# Mutating an antibody Fv against a Eubacteriales phage protein

The target, a phage protein from Eubacteriales: MDKYDKELLKKIDSGEELTRSELCDIIFEFEIERKDGGNRRWSRSVTTISKIGDRYFSTTWEEGLTEYQENEYYYQPVEVEKKTYEKTITVNEWVPVNQESEDK

The starting antibody Fv: VH: QVQLQESGPGLVKPSETLSLTCTVSGYSNISGLAINWIRQPFGKGLEWMGYIYRRGGTYFNPSLKNRVTISRDTSKNQFSLKLSSVTAADTAVYYCARGASRRIIDYWGQGTTVTVSS VL: DIQMTQSPSSLSASVGDRVTITCRASQDIGDFLNWYQQKPGKAPKLLIYYADELMSGVPSRFSGSGSGTDYTFTISSLQPEDIATYFCQQGYNYPVTFGGGTKLEIK

The two are predicted to dock like this:
Amino acid sequence: MDKYDKELLKKIDSGEELTRSELCDIIFEFEIERKDGGNRRWSRSVTTISKIGDRYFSTTWEEGLTEYQENEYYYQPVEVEKKTYEKTITVNEWVPVNQESEDK
Amino acid sequence: QVQLQESGPGLVKPSETLSLTCTVSGYSNISGLAINWIRQPFGKGLEWMGYIYRRGGTYFNPSLKNRVTISRDTSKNQFSLKLSSVTAADTAVYYCARGASRRIIDYWGQGTTVTVSS
Amino acid sequence: DIQMTQSPSSLSASVGDRVTITCRASQDIGDFLNWYQQKPGKAPKLLIYYADELMSGVPSRFSGSGSGTDYTFTISSLQPEDIATYFCQQGYNYPVTFGGGTKLEIK
């Protein structure tokens, strides 16, 4: 992890707000996942999961959907962790009656 | 030995859309590449037009007033630049260039000249 | 936008001379300052990044220094092949901006 990535993490840990360029780096440079919210007329909410070193951050931002709607970066990143758990689900399906079929 | 090669029409009429392609060779997976587009009017300085991150996010120079679109097609190993509503002021050499973190531009294509005739 | 003021705009020097080019940013850019060489008819080539880090393969006669708003590029002993235009570029914030360039010629 380079020196400036460490400085970025230090800035986040201090609670200092990131600049627009730093937010774009968190959102796009370090992106590992994104999840799109529902489309509104002019924009949609996007949540991006970013990885910096061994740490993970969630940042919500607004993606413009028209030529005149710019992206907006209203929120600072929130540190997150990945939790894995199993759950059992019941699956129901309709299947053809098992009968012998003659021909093709 | 990554190579970047810009291509497109050398002449574009005013009010039309300039369309350029940056073809990557010597590299099998361009989804790990981030690309800047930069232009240089003759005898003048360099103007950064925009960037596409390796995962597809983009940022465009506000001075170009939403005339710029940058995209990629990983199946063709290509990045694309579109600049709409061109004028004579858009006459320049256009470069695609590989980006590194913190807006370092570490490898430049050869450049392609675009003239907007009016 | 962060403006990059580069000086001088042109410079003539003899082989063996020490050459110094300066770049001033309109605000503190946190050492996110890169230097490029553009030989006639060619694309720019990155020489120095993060103000003072030499790219691999760049001769040691090239160096960078500075911090905050003031940055300096130096060629310790000018060689004939160093004829070029040199540009600084800030990477601190969008939009990315370049200095106006310094055209270097040999006397």

The site includes the target's helical residues K3, Y4, E7, R20, S21, C24, D25, F28 and E29, strand residues I32, R34, W61 and E63, and loop residues D2, T19, E31 and E70. It mixes many acidic side chains with aromatic rings and a few positive charges.

Binder residues are marked heavy-chain or light-chain, and numbering runs sequentially along each chain rather than by an antibody scheme. Every structure and effect on binding here is a computed estimate, presumably reasonable but never measured. Each trial is compared with its parent, the best design up to that point.

## Trial 1: light-chain D31Q

Q: Light-chain D31, in CDR-L1, has no consistent contact with the target. What does D31Q do?

A: Predicted binding is about the same, and the parent stays. The glutamine hydrogen-bonds to target K3, but a bond to a flexible lysine may be worth little.

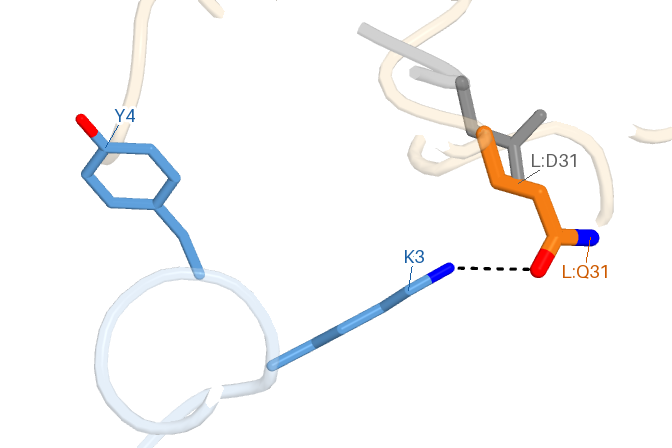
Light-chain D31Q near target K3 and Y4, with the old side chain gray, the new one orange and target residues blue. Here and below, any dashes link polar atoms that lie close in one sampled model; the text follows the consensus of the predictions, so the two can differ.

## Trial 2: heavy-chain G57Y

Q: Heavy-chain G57, in CDR-H2, only grazes target F28. How does G57Y fare?

A: Predicted binding is stronger, and the mutation is kept. The tyrosine lies against target F28, E31 and W61 and hydrogen-bonds to E31 and R34. Among other shifts, heavy-chain S101 gains a hydrogen bond to target D2. A side chain that fits beside F28 probably helps, though not every new contact need contribute.

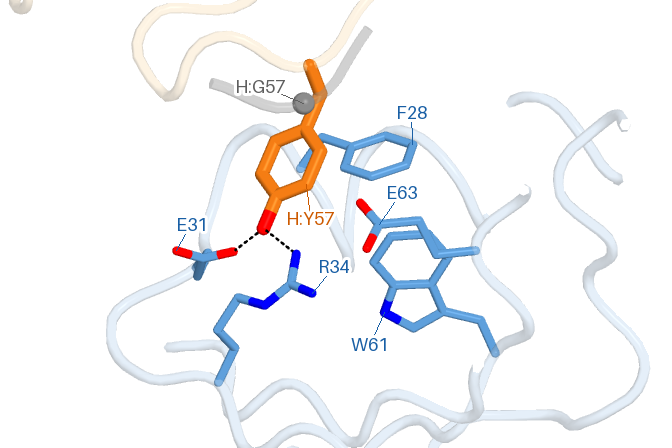
Heavy-chain G57Y with target F28, E31, R34 and W61.

## Trial 3: heavy-chain Y57W

Q: Heavy-chain Y57 now touches target F28, E31, R34 and W61. What follows from the larger ring of Y57W?

A: Predicted binding weakens, so tyrosine stays. Tryptophan retains only the F28 contact, and heavy-chain R55 loses its hydrogen bond to the target's E31 backbone. The bulkier ring may fit poorly and displace the loop.

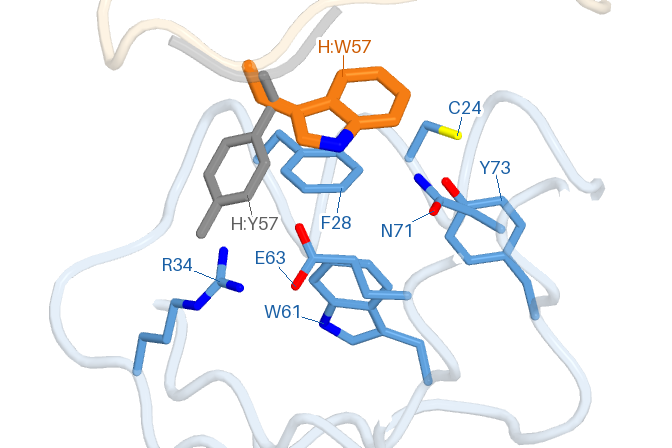
Heavy-chain Y57W with target C24, F28, R34 and W61.

## Trial 4: heavy-chain R103S

Q: Heavy-chain R103, in CDR-H3, forms a salt bridge with target D25. What happens with R103S?

A: There is little change in predicted binding, and the parent stands. Serine merely brushes target Y4. Heavy-chain S101 and R102 lose their links to target D2 and D5, while light-chain F32 gains contact with target K3. The D25 bridge seems dispensable in this parent.

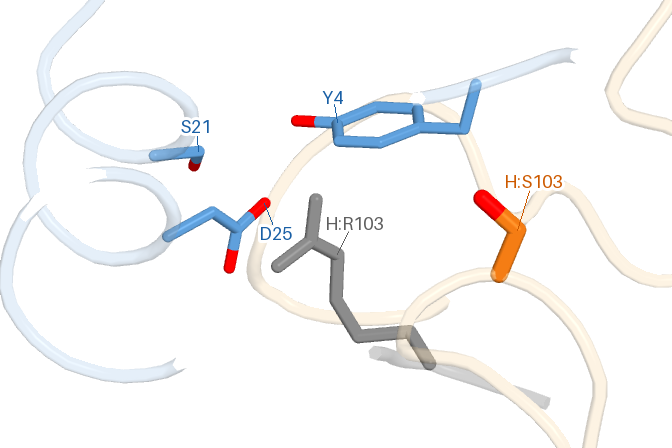
Heavy-chain R103S with target Y4, S21 and D25.

## Trial 5: light-chain Y50F

Q: Light-chain Y50, in CDR-L2, rests against target D2 and Y4 and hydrogen-bonds to D2. Does removing its hydroxyl with Y50F matter?

A: Predicted binding holds level, and the mutation is not kept. Phenylalanine loses D2 but still meets Y4, while contacts elsewhere come and go. The ring may matter more than its hydroxyl.

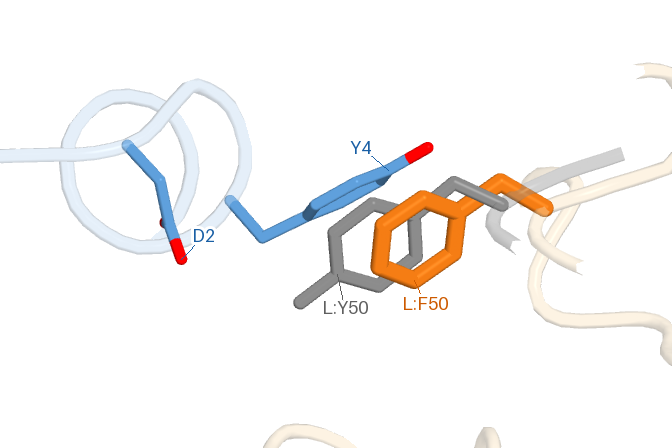
Light-chain Y50F with target D2 and Y4.

## Trial 6: heavy-chain R55Y

Q: Heavy-chain R55, in CDR-H2, lies along target E31, pairing with its charge and hydrogen-bonding to its backbone. What does R55Y do?

A: It makes predicted binding far weaker, so arginine stays. The variant cannot be placed reliably on the target, leaving its contacts unknown. A rigid, neutral ring plausibly suits this acidic edge less than a flexible, positive side chain.

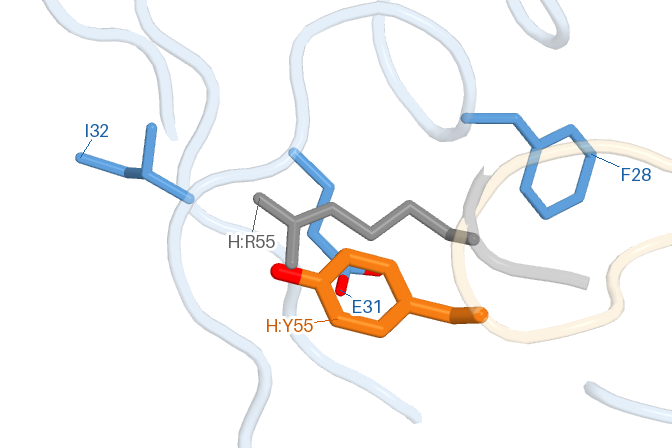
Heavy-chain R55Y, laid onto the parent's pose, with target F28, E31 and I32.

## Trial 7: heavy-chain Y57R

Q: Heavy-chain Y57 meets both aromatic and charged target residues: F28, W61, E31 and R34. How does Y57R compare?

A: Predicted binding is much weaker, and the parent is retained. No dependable binding arrangement emerges. Arginine could in principle pair with target E31, but repulsion from R34 or a poor fit beside the rings may outweigh that.

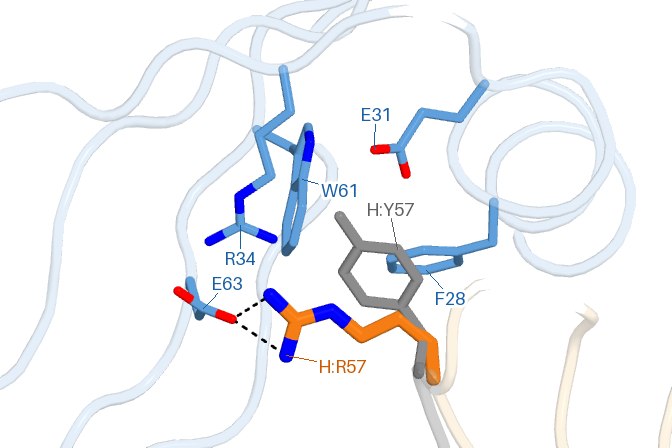
Heavy-chain Y57R with target F28, E31, R34 and W61.

## Trial 8: heavy-chain Y51E

Q: Heavy-chain Y51, in CDR-H2, makes only glancing contact with target E29. What is the effect of Y51E?

A: Predicted binding weakens sharply, and the mutation is dropped. The modelled complex is too uncertain to read. Glutamate may repel target E29, and losing the ring may remove support for the binder's own loop.

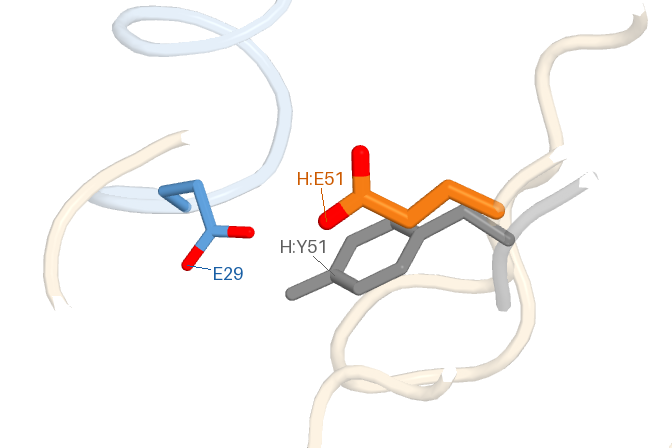
Heavy-chain Y51E with target E29.

## Trial 9: light-chain Y92L

Q: Light-chain Y92, in CDR-L3, skims target K11, S21 and E22. What does Y92L bring?

A: The result is stronger predicted binding, and leucine joins heavy-chain Y57 in the parent. It only grazes target S21. Heavy-chain R102 loses contact with target D5 and D25, and light-chain N93 loses a hydrogen bond to S21. These contacts do not explain the gain.

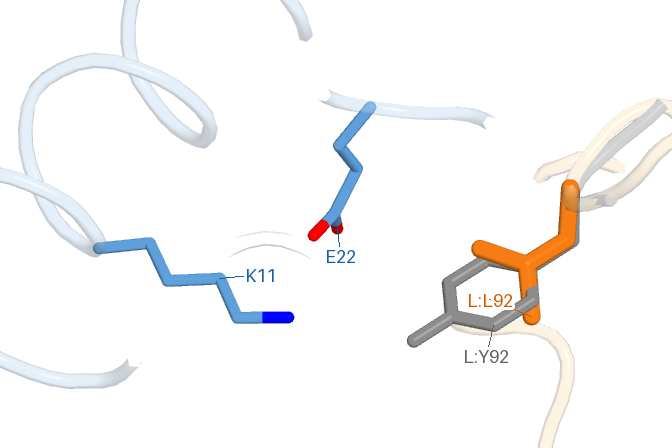
Light-chain Y92L with target K11 and E22.

## Trial 10: heavy-chain R102V

Q: Heavy-chain R102, in CDR-H3, now just leans on target Y4. How does R102V fare?

A: Predicted binding strengthens, and the mutation is carried forward. Valine sits against both target Y4 and D25, although heavy-chain R55 loses its packing against target E31. With the arginine no longer in a salt bridge, a compact side chain may fill the space at less cost in lost flexibility.

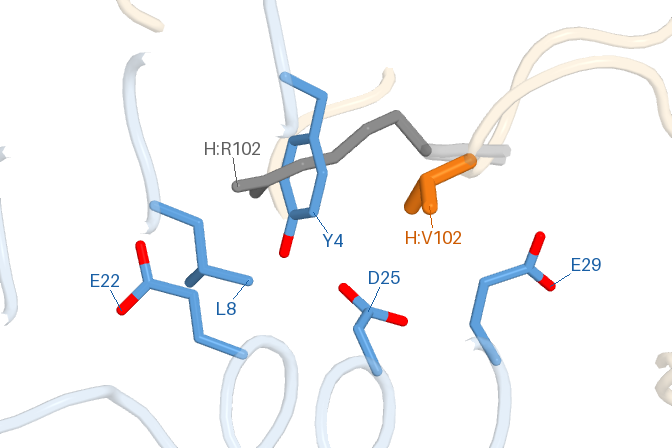
Heavy-chain R102V with target Y4, L8, E22 and D25.

## Trial 11: heavy-chain R103L

Q: Heavy-chain R103 still pairs with target D25. What happens with R103L?

A: Predicted binding is far weaker, so arginine remains. The variant has no trustworthy placement. Since serine was tolerated, the lost bridge alone is an incomplete explanation. Leucine may be too greasy beside D25, or the charge may matter more now that heavy-chain R102 is gone.

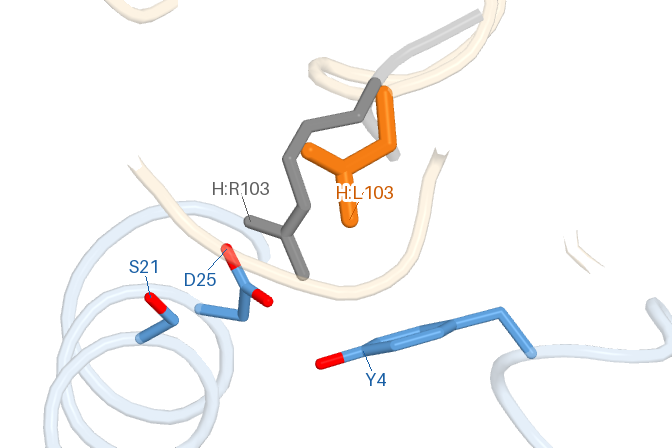
Heavy-chain R103L, laid onto the parent's pose, with target Y4, S21 and D25.

## Trial 12: light-chain Y50E

Q: In this parent, light-chain Y50 contacts target D2 and K3, with a hydrogen bond to D2. What does Y50E do?

A: It weakens predicted binding and is set aside. Glutamate still touches K3 but brings a negative charge close to D2. That repulsion, together with the missing ring, is the likely cost.

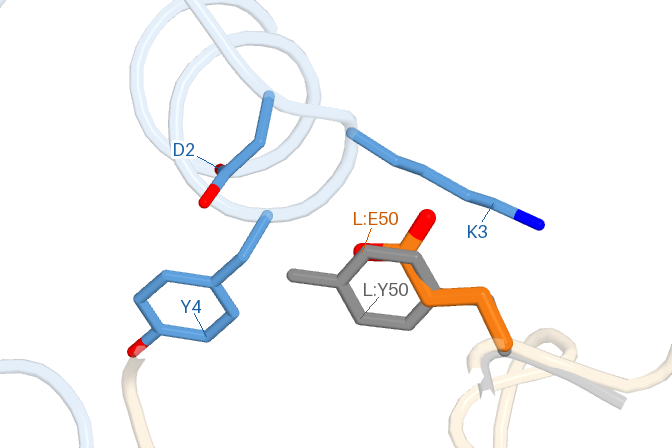
Light-chain Y50E with target D2, K3 and Y4.

## Trial 13: heavy-chain Y51P

Q: Heavy-chain Y51 still scarcely reaches target E29. How does Y51P compare?

A: Predicted binding is much weaker, and tyrosine stays. Proline makes no lasting target contact. Despite some gains elsewhere, heavy-chain Y53 loses its hydrogen bond to target D25, and light-chain F32 leaves target E7. Together with the glutamate result, this suggests that the tyrosine helps shape CDR-H2.

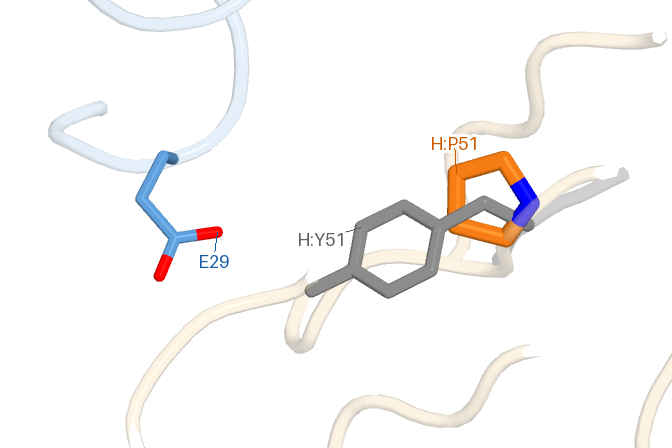
Heavy-chain Y51P with target E29.

## Trial 14: heavy-chain Y57S

Q: Heavy-chain Y57 continues to cover target F28, E31 and W61 and to hydrogen-bond with E31 and R34. What follows from Y57S?

A: Predicted binding is essentially unchanged, and the parent keeps tyrosine. Serine holds only the F28 contact. Heavy-chain R55 regains packing against target E31, while heavy-chain Y53 loses its bond to target D25. Tyrosine's extra contacts thus seem optional here, and meeting F28 without excess bulk or charge may suffice.

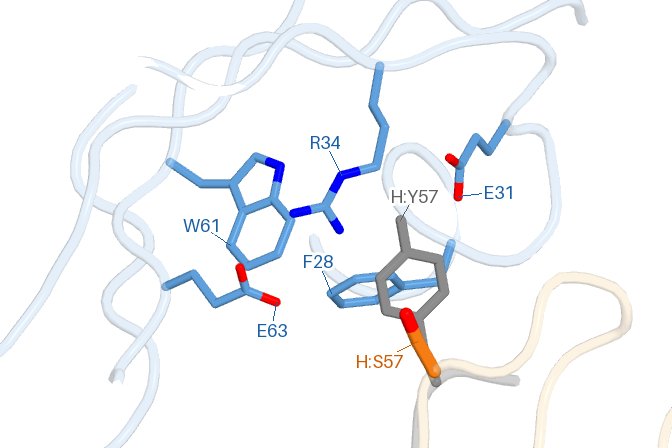
Heavy-chain Y57S with target F28, E31, R34 and W61.

## Trial 15: light-chain D31N

Q: Light-chain D31 now forms a salt bridge with target K3. What does D31N, similar in size but neutral, do?

A: Weaker predicted binding follows, so aspartate stays. Asparagine has no consistent target contact, which points to the lost bridge as a likely cause. Glutamine was tolerated earlier, but in a parent that lacked this bridge.

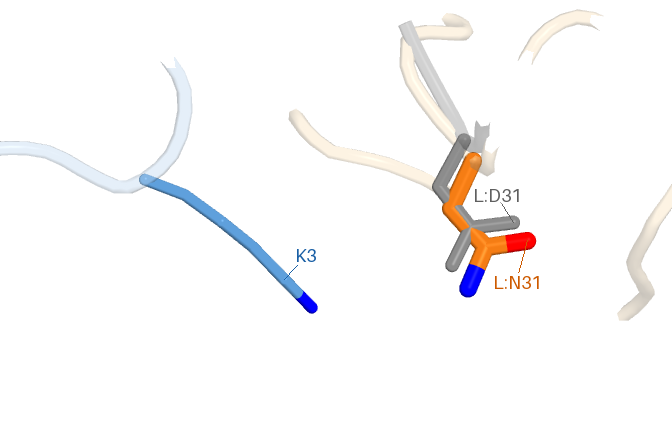
Light-chain D31N with target K3.

## Trial 16: heavy-chain R55E

Q: Heavy-chain R55 now only brushes target F28, E31 and I32. Does reversing its charge with R55E matter?

A: Predicted binding is weaker, and the parent stands. Glutamate lightly touches target F28 and E31, and heavy-chain Y53 loses its hydrogen bond to target D25. Charge acts at a distance, so arginine may suit this acidic surface even without close contact.

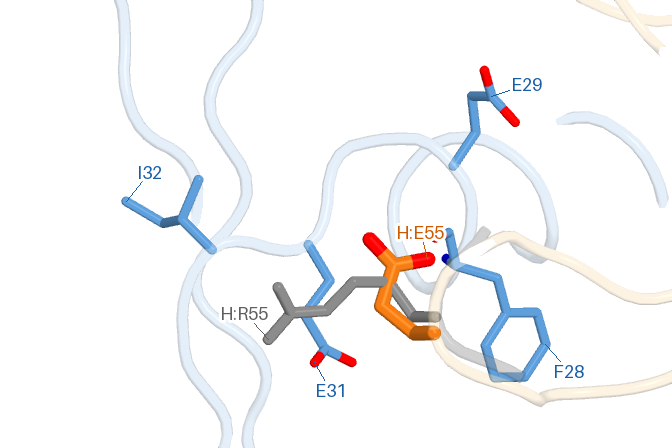
Heavy-chain R55E with target F28, E29, E31 and I32.

## Trial 17: light-chain D31E

Q: Light-chain D31 pairs with target K3. What happens when D31E lengthens the side chain by a carbon?

A: Predicted binding becomes far weaker, and the mutation is discarded. The salt bridge survives, heavy-chain S101 loses its hydrogen bond to target D2, and heavy-chain R103 gains one to target Y4. The extra length may shift this end of the interface, but the contacts do not account for so large a drop.

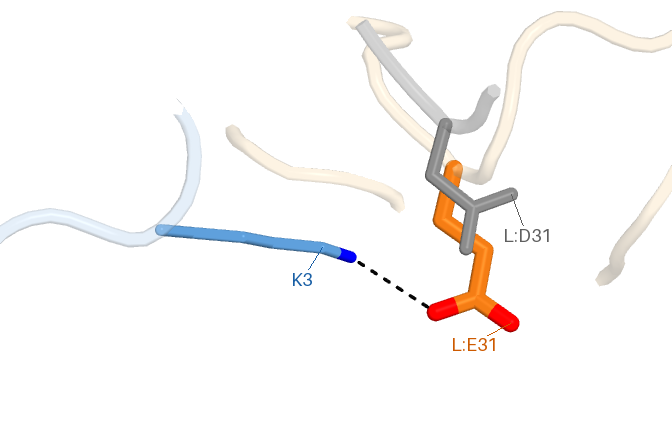
Light-chain D31E with target K3.

## The resulting design

The best design carries heavy-chain G57Y/R102V and light-chain Y92L. Its predicted binding is far stronger than that of the starting Fv, and its interface is modelled with confidence.

Its sequence: VH: QVQLQESGPGLVKPSETLSLTCTVSGYSNISGLAINWIRQPFGKGLEWMGYIYRRGYTYFNPSLKNRVTISRDTSKNQFSLKLSSVTAADTAVYYCARGASVRIIDYWGQGTTVTVSS VL: DIQMTQSPSSLSASVGDRVTITCRASQDIGDFLNWYQQKPGKAPKLLIYYADELMSGVPSRFSGSGSGTDYTFTISSLQPEDIATYFCQQGLNYPVTFGGGTKLEIK

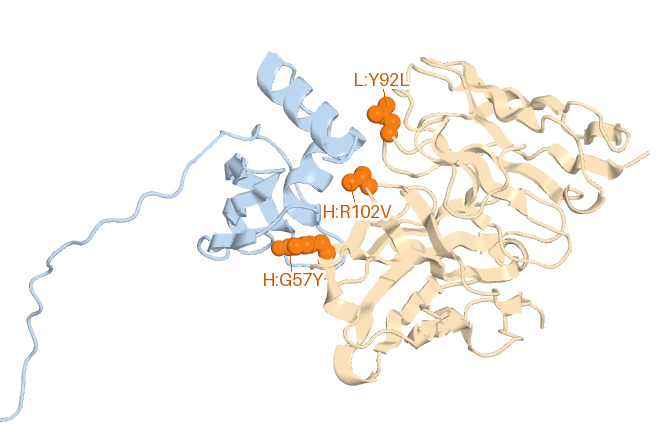
The whole final complex, with the target pale blue, the binder pale orange and the side chains of heavy-chain G57Y/R102V and light-chain Y92L as orange spheres.

## What this target wants from a binder

Around target F28, the predictions favor a CDR-H2 that combines packing with positive charge. Heavy-chain Y53 meets target D25, F28 and E29, heavy-chain R54 pairs with E29, and heavy-chain Y59 covers C24. Heavy-chain position 57 does well with tyrosine or serine, position 55 with arginine, and position 51 with tyrosine, probably for structural support.

Near target Y4 and D25, they favor compact valine at heavy-chain 102 beside arginine at 103, where serine was tolerated in an earlier parent. Target D2, K3 and Y4 suit the rings of light-chain F32 and Y50, the hydroxyl of heavy-chain S101 and the short acid of light-chain D31. Light-chain N93 and Y94 hold target S21, and leucine is preferred at light-chain 92 for reasons that remain unclear.

The predictions argue against glutamate near the target's acids, at heavy-chain 51 or 55 or light-chain 50. They also disfavor heavy-chain Y51P, R55Y, Y57W, Y57R and R103L, as well as neutralizing or lengthening light-chain D31 once it pairs with target K3.